Biochemist: A proline sits in a loop of our target, the quinol monooxygenase YgiN from Actinomycetes, and a nanobody is modelled against it.

The target sequence is: MSLHVVAECRAAVGREDRLRTALEAMIEPSLAEPGCLSYQPFVNPNDPAHLVVVEEWTDAAALEAHFTTQHFKHVAEVFDEILAEPLAIHRLTPE

The starting nanobody is: QVQLQESGGGLVQPGGSLRLSCAASGFTLSSYNMYWVRQAPEKGLEWVSTIKRDDGRTYYKDSVKGRFTVSRDNAKNTLYLQMNSLKPEDAAQYYCATLKGGMLDAFEYRGQGTQVTVSS

Predicted complex (target, then binder):
């Protein structure tokens, strides 16, 4: 059973384009991970500081491996500078 | 040994004020992004405020902006949350924390919390 994830990101004022660019740069390396089934960032049309990544992973272990990758560690350092609030990771469990 | 200890909670009437403290030991507060988060009974964890490492930029949840002020005293290694104009919806257990990878649901360190109760 695959794992569906929604990650919510909120940029600090004036950092909206940097957040978008950072998330765009995550697409190719994340899709190259063996357990990544999809990785799709979206911008909230009512709030350009609010971006959401809709993700699918083969299992929870694949998601945990994602957090150890070089590309995630790099983007987390970027987020440390540009996000106003903590990254919210919602793991969606089947009913 | 890393410790965070929150204090300053209590019972106040709507419109009242409280100042929460978070004393840190075993690490330097200014080297970490520090967060205030809260949890009301039977509700999920909610972000309240951030103070960024080093330069101390501050950010607030919209519903508390203008009412709450986060600050840091580096000499005392202590984080504060000044809460003014308190509302019933602010009632919760308040925690100061550091977060793994900046992720809300992944505490690196946090205290035991301090209870804030707002009632008429």

What surrounds that proline?

Structural biologist: It is target Pro86, and the binder's Tyr35, Trp47, Leu99 and Leu104 lie against it. Numbering runs sequentially along each chain, with no antibody scheme. Every structure and outcome here is a computed prediction, not a measurement. We compare each mutant with the parent, meaning the best design so far.

Biochemist: Does isoleucine in place of Tyr59, in CDR2, hurt predicted binding?

Structural biologist: Yes, it hurts, so the parent stays. Tyrosine rests on target Ala12 and Ala84, whereas isoleucine only grazes Ala84. New salt bridges form elsewhere, but binder Thr50 and Lys52 lose hydrogen bonds to the target backbone. The ring probably helps seat CDR2 over these small residues.

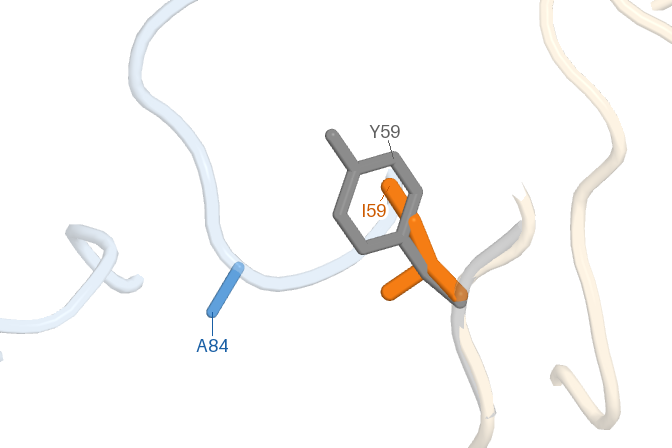
Isoleucine in place of Tyr59 near target Ala84, with the old binder laid onto the new pose, the old side chain gray, the new one orange and the target blue. Only one of the repeated predictions is pictured each time, with dashes for its possible hydrogen bonds; the text goes by what most predictions agree on, which may be fewer bonds.

Biochemist: Is modelled binding lost with asparagine in place of Met103, in CDR3?

Structural biologist: Yes, it declines, and methionine stays. It nestles against target Phe67, Leu87 and Ile89, while asparagine merely brushes Pro86, Leu87 and Ile89. A short polar amide seems a poor match for that greasy surface.

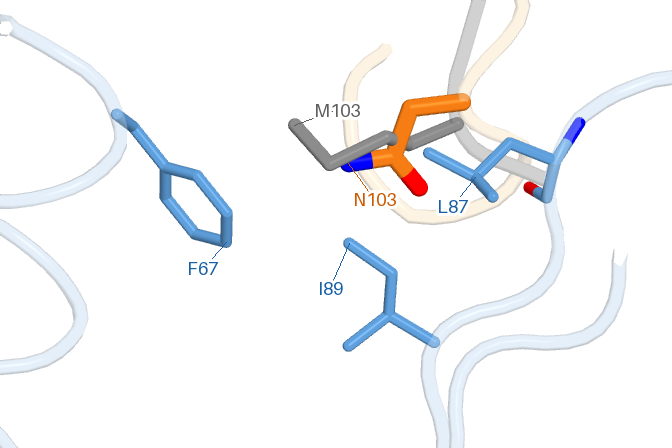
Asparagine in place of Met103, with target Phe67, Leu87 and Ile89.

Biochemist: With glycine in place of Leu99, in CDR3, does the mutant bind less or more avidly than the parent?

Structural biologist: More avidly, by prediction, and it becomes the parent. Leucine's contact with target Pro86 goes and the pose shifts. Binder Met103 leaves target Phe67 and Ile89 for Ala76, Phe79 and Asp80, and binder Gly102 loses its backbone bond to target Leu87. Glycine may free CDR3 to settle against the helix.

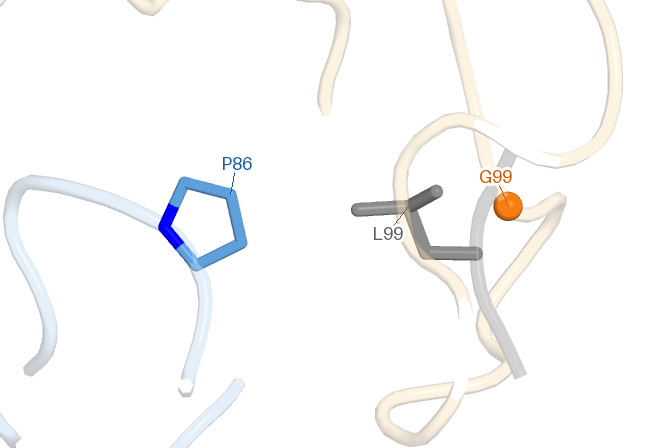
Glycine in place of Leu99, with target Pro86.

Biochemist: Would arginine in place of Tyr35, in CDR1, damage the interface?

Structural biologist: Yes, predicted binding suffers badly, so tyrosine remains. Its ring lies against target Pro86, while the mutant has no reliable pose. Aromatic faces suit proline rings, and burying a charge there is probably costly.

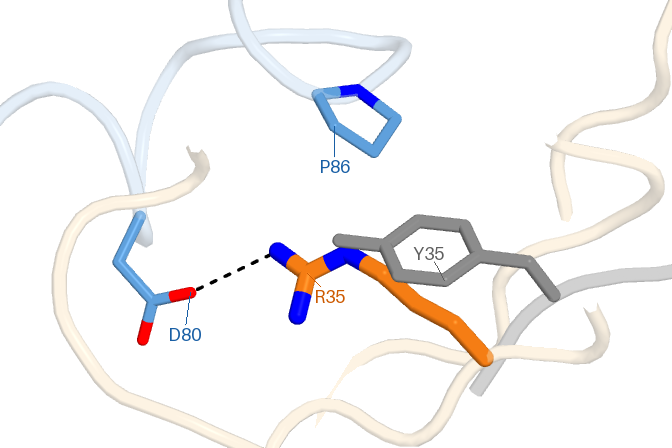
Arginine in place of Tyr35, with target Asp80 and Pro86.

Biochemist: Does alanine in place of Gly101, in CDR3, make the association less stable?

Structural biologist: No, computed stability is about the same, and the parent stands. Alanine reaches target Ala76, where glycine has no lasting contact. In a shifted pose, binder Gly102 and Leu104 gain backbone bonds to target Leu87, but binder Met103 leaves the helix. Gains and losses may cancel.

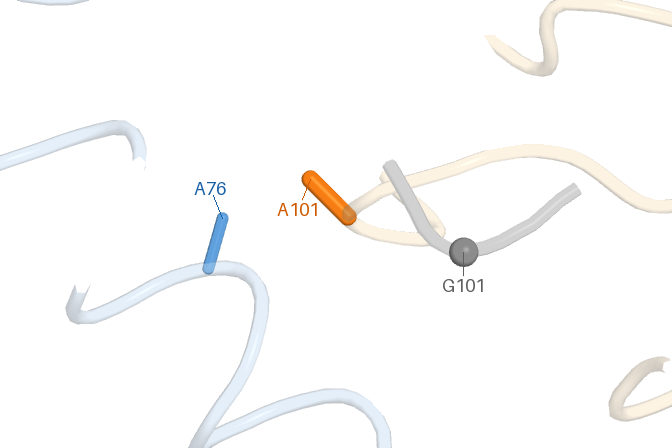
Alanine in place of Gly101 near target Ala76, with the old binder laid onto the new pose.

Biochemist: Does serine in place of Gly56, in CDR2, hurt binding?

Structural biologist: Yes, severely in the prediction, so glycine stays. It has no consistent target contact, and the mutant cannot be placed confidently, so contacts offer no explanation. Perhaps the loop needs a backbone shape that glycine adopts more easily.

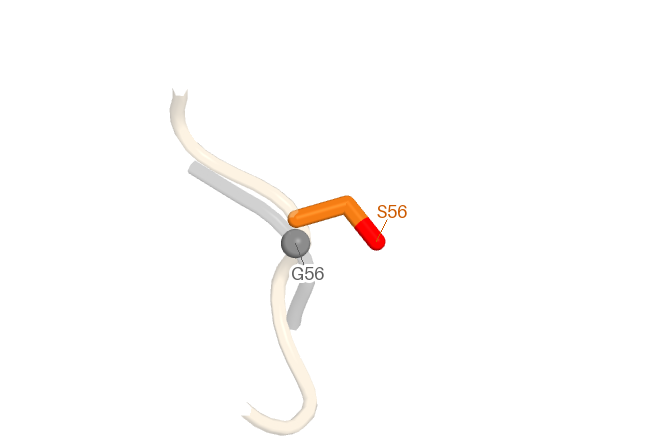
Serine in place of Gly56, with no target residue close enough to draw.

Biochemist: Is binding lost with tyrosine in place of Arg57, also in CDR2?

Structural biologist: No, it is predicted to improve, and this mutant is the new parent. Arginine makes a salt bridge and a backbone hydrogen bond with target Glu81, but sits near the target's positive Arg15. Tyrosine makes no steady contact, while binder Lys52 and Tyr59 gain bonds to the backbones of target Glu81 and Val13, respectively. Relief of repulsion plausibly lets CDR2 sit better.

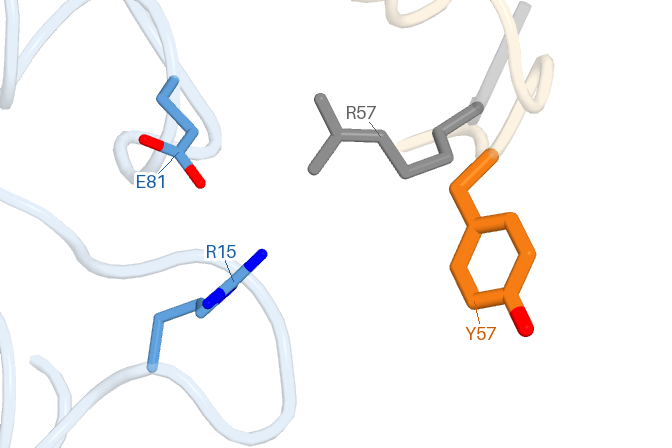
Tyrosine in place of Arg57, with target Arg15 and Glu81.

Biochemist: On this parent, does serine in place of Gly56 make binding less or more avid?

Structural biologist: Less avid in the model, so glycine is kept. Neither residue holds on to the target. The penalty is milder this time, but its recurrence fits a preference within the loop itself.

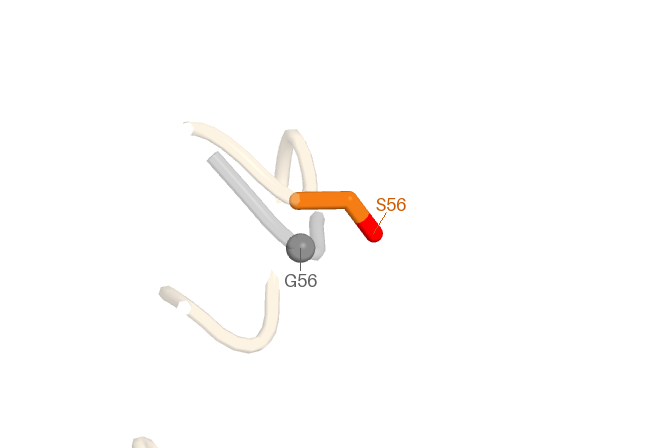
Serine in place of Gly56, with no target residue within drawing range.

Biochemist: Take isoleucine in place of Leu29 in CDR1 and, in CDR3, alanine in place of Gly101, isoleucine in place of Met103 and methionine in place of Ala106. Do they damage the interface?

Structural biologist: No, predicted binding benefits, and all four carry forward. The pose shifts, and position 103 keeps target Phe79 and Leu87 while trading Asp80 and Pro86 for Phe72 and Ala76. Position 106 leaves target Pro86 to take over Phe67 and Phe72 from binder Leu104. Backbone bonds now join binder Gly102 to target Ala76 and Leu87, and binder Leu104 to Leu87.

The binder's Ala101 only skims the surface, and position 29 has no steady contact either way. Fuller hydrophobic cover and backbone pairing may explain the gain, but no single change can be credited.

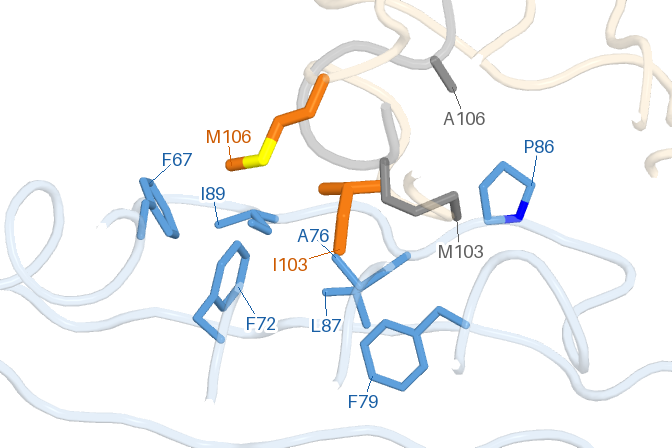
Isoleucine in place of Met103 and methionine in place of Ala106, with target residues including Phe67, Phe72, Ala76, Phe79 and Leu87.

Biochemist: Does alanine in place of Gly99 make the association less stable?

Structural biologist: Yes, far less stable as modelled, so glycine remains. Both residues just graze target Asp80, but binder Gly102 and Ile103 lose target Ala76, and binder Met106 loses target Phe72. With leucine also disfavored earlier, CDR3 probably needs glycine's small size or flexibility here.

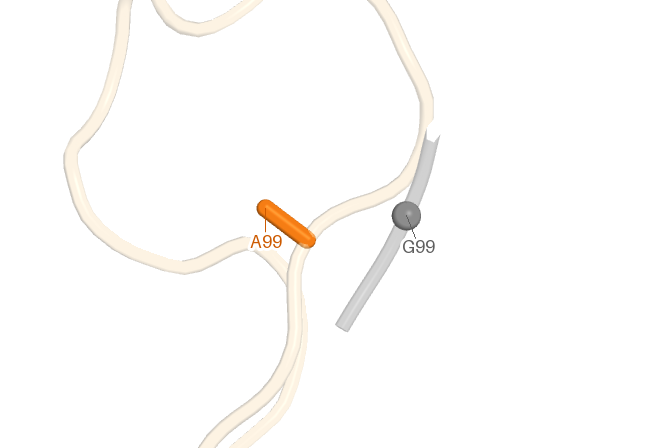
Alanine in place of Gly99, with no target residue near enough to show.

Biochemist: Does tyrosine in place of Lys100, next along CDR3, hurt binding?

Structural biologist: Yes, the predicted harm is large, and lysine stays. It lightly touches target Ala76, Glu77 and Asp80; tyrosine brushes only Ala76. The same CDR3 contacts with target Ala76 and Phe72 disappear. A flexible positive side chain may suit this acidic stretch better than a ring.

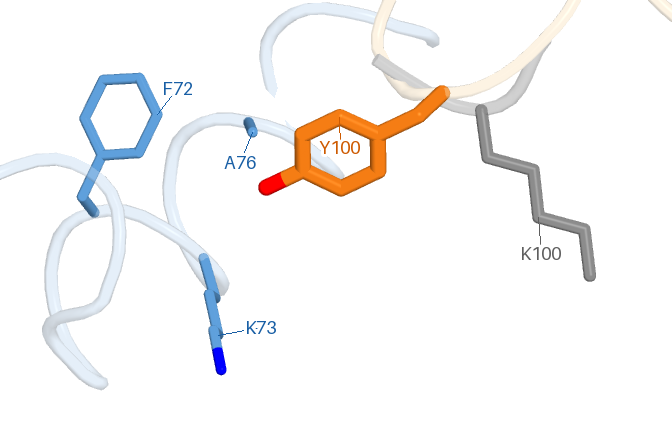
Tyrosine in place of Lys100 near target Phe72, Lys73 and Ala76, with the old binder laid onto the new pose.

Biochemist: Is binding lost with tryptophan in place of Tyr35, histidine in place of Arg53, valine in place of Tyr59 and arginine in place of Gly99, spanning all three CDRs?

Structural biologist: Yes, computed binding falls steeply, and none is kept. In the parent, Tyr35 meets target Pro86, Arg53 pairs with target Asp80, Tyr59 covers target Ala12 and Ala84, and Gly99 hardly touches anything. The mutant has no trustworthy pose, so the blame cannot be divided.

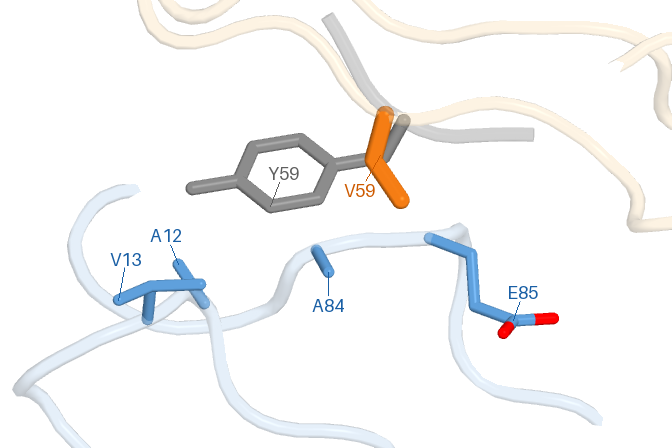
Valine in place of Tyr59, with target Ala12, Val13, Ala84 and Glu85.

Biochemist: Consider serine in place of Asn33, glutamate in place of Arg53, glutamate in place of Leu104 and tryptophan in place of Phe107. Does that mutant bind less or more avidly?

Structural biologist: Much less avidly, by prediction, so the parent stands. There, Asn33 in CDR1 and Arg53 both hold target Asp80, while Leu104 and Phe107 in CDR3 rest on target Ala88 and Pro86, respectively. No dependable pose emerges for the mutant. Adding acids opposite an acidic site may repel it, though no change is tested alone.

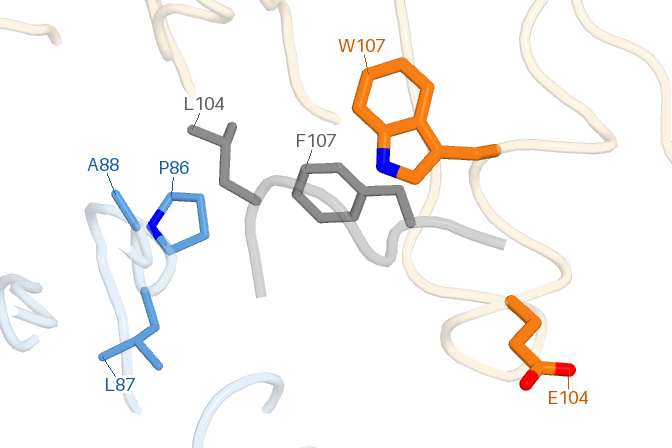
Tryptophan in place of Phe107 and glutamate in place of Leu104, laid onto the parent's pose near target Pro86, Leu87 and Ala88.

Biochemist: Would lysine in place of Arg53, glycine in place of Ala101, methionine in place of Ile103 and arginine in place of Leu104 damage the interface?

Structural biologist: Yes, binding is expected to suffer greatly, and the set is dropped. Lysine preserves the salt bridge to target Asp80, and glycine gives up alanine's faint contacts. In a shifted pose, methionine meets target Phe79 and Leu83, missing Phe72, Ala76 and Leu87. Arginine leaves target Leu87 and Ala88 to pair with Glu64 and lie on Phe67. Binder Gly102 loses its backbone bonds too, and the new salt bridge apparently cannot compensate.

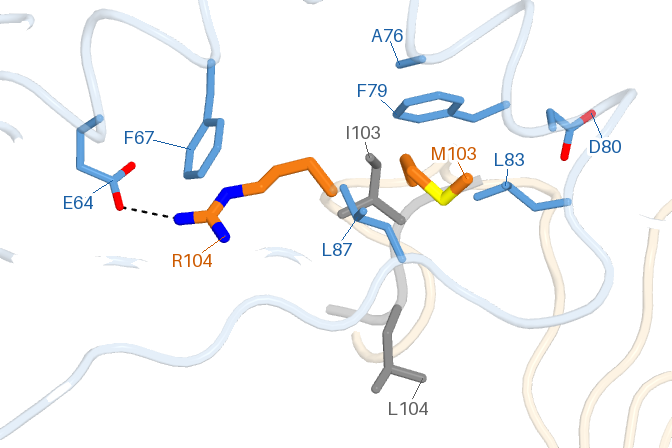
Methionine in place of Ile103 and arginine in place of Leu104, with target residues including Glu64, Phe67, Phe79, Leu83 and Leu87.

Biochemist: Does asparagine in place of Tyr59 make the association less stable?

Structural biologist: Yes, much less stable in the prediction, so tyrosine stays. Asparagine bonds to the backbone of target Ala84, but the packing on Ala12 and Ala84 and the bond to Val13 go. Binder Thr50 also loses its bond to Ala84. A small amide seems no substitute for the ring's broad face.

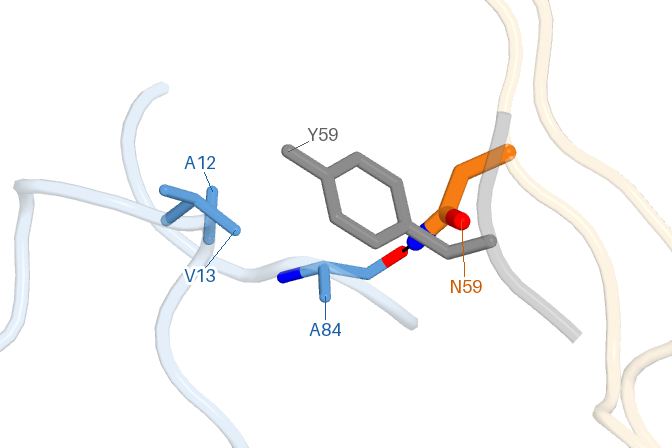
Asparagine in place of Tyr59, with target Ala12, Val13 and Ala84.

Biochemist: Does tryptophan in place of Tyr59 hurt binding?

Structural biologist: Yes, modelled binding is far worse, and the parent is unchanged. The pose shifts, taking this position from target Ala12 and Ala84 to His4, Leu92, Thr93 and Pro94. Binder Asn33 and Lys52 lose hydrogen bonds around target Asp80. Aromatic character alone appears insufficient; tyrosine's size and hydroxyl may both matter.

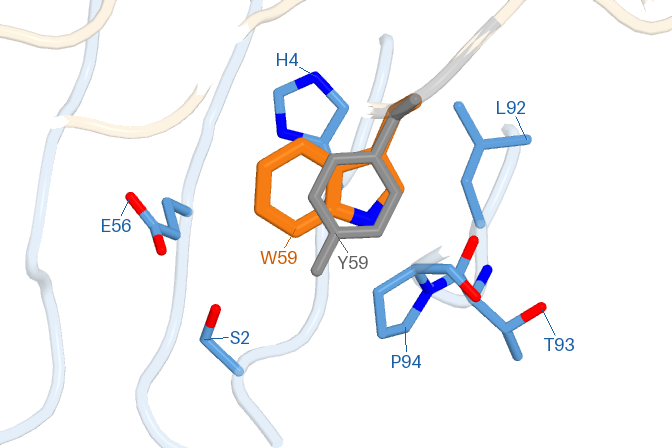
Tryptophan in place of Tyr59 near target His4, Leu92, Thr93 and Pro94, with the old binder laid onto the new pose.

Biochemist: Is binding lost with methionine in place of Thr50, in CDR2?

Structural biologist: Yes, predicted binding drops sharply, so threonine remains. Its hydrogen bond to the backbone of target Ala84 gives way to simple packing. Binder Asn33 and Lys52 also lose bonds to target Asp80 and Leu83, respectively. The longer side chain may crowd this polar network.

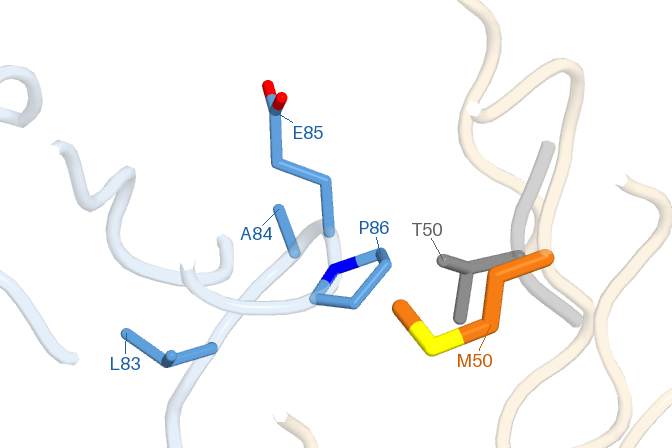
Methionine in place of Thr50, with target Leu83, Ala84, Glu85 and Pro86.

Biochemist: With histidine in place of Tyr35, isoleucine in place of Tyr59, valine in place of Ala101 and tryptophan in place of Gly102, is binding less or more avid?

Structural biologist: Far less avid as computed, and none carries forward. Tryptophan spreads over target Asp80, Leu83, Glu85 and Pro86, keeping the backbone bond to Leu87 but not Ala76. Histidine and isoleucine scarcely reach target Pro86 and Ala84, where the tyrosines pack, and valine loses alanine's light contacts. Binder Asn33, Thr50 and Lys52 shed hydrogen bonds, so the added packing seems outweighed.

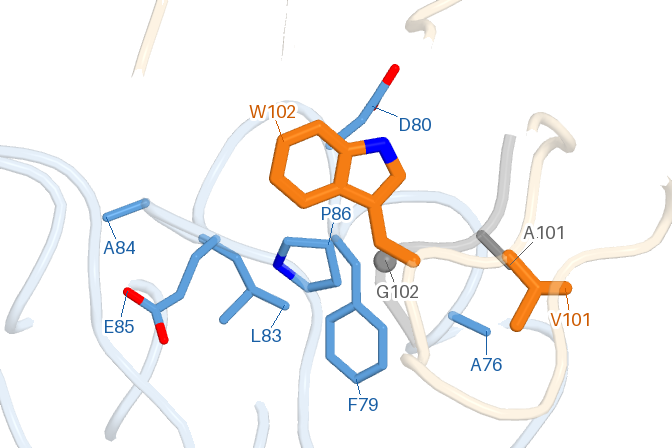
Tryptophan in place of Gly102 and valine in place of Ala101, with target residues including Ala76, Asp80, Leu83, Glu85 and Pro86.

Biochemist: Which design comes out best overall?

Structural biologist: The one with isoleucine in place of Leu29, tyrosine in place of Arg57, glycine in place of Leu99, alanine in place of Gly101, isoleucine in place of Met103 and methionine in place of Ala106. It is predicted to bind far better than the start, with a confidently modelled interface.

Its sequence is: QVQLQESGGGLVQPGGSLRLSCAASGFTISSYNMYWVRQAPEKGLEWVSTIKRDDGYTYYKDSVKGRFTVSRDNAKNTLYLQMNSLKPEDAAQYYCATGKAGILDMFEYRGQGTQVTVSS

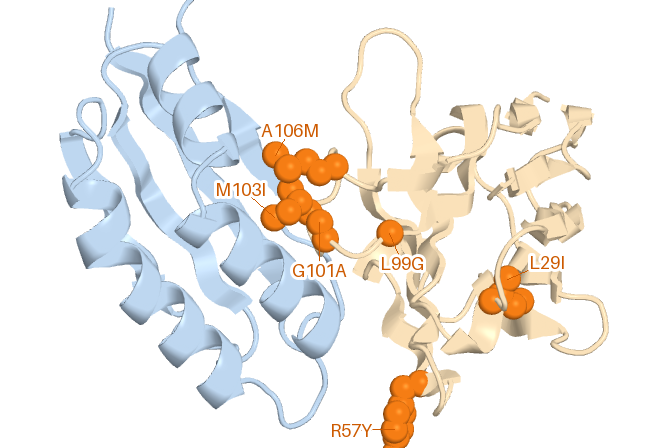
The whole final complex, with the target pale blue, the binder pale orange and side chains that differ from the start as orange spheres.

Biochemist: So what does this target want from a binder?

Structural biologist: The predictions favor aromatic rings around target Pro86, supplied by binder Tyr35, Trp47 and Phe107, and specifically tyrosine at 59, over target Ala12 and Ala84. They favor polar and positive partners for the target's Asp80 to Ala84 stretch: binder Asn33, Thr50 and Lys52 for hydrogen bonds, and Arg53 for a salt bridge.

In CDR3, the favored arrangement has hydrophobic Ile103 and Met106 covering target Phe67, Phe72 and Phe79, while binder Gly102 and Leu104 pair with the backbone of target Leu87. Glycines at binder positions 56 and 99 and lysine at 100 are preferred despite little direct contact.

The predictions argue against a short polar residue at binder position 103, arginine at 35 or facing target Arg15, and extra bulk that gains packing at the expense of hydrogen bonds to the target's backbone.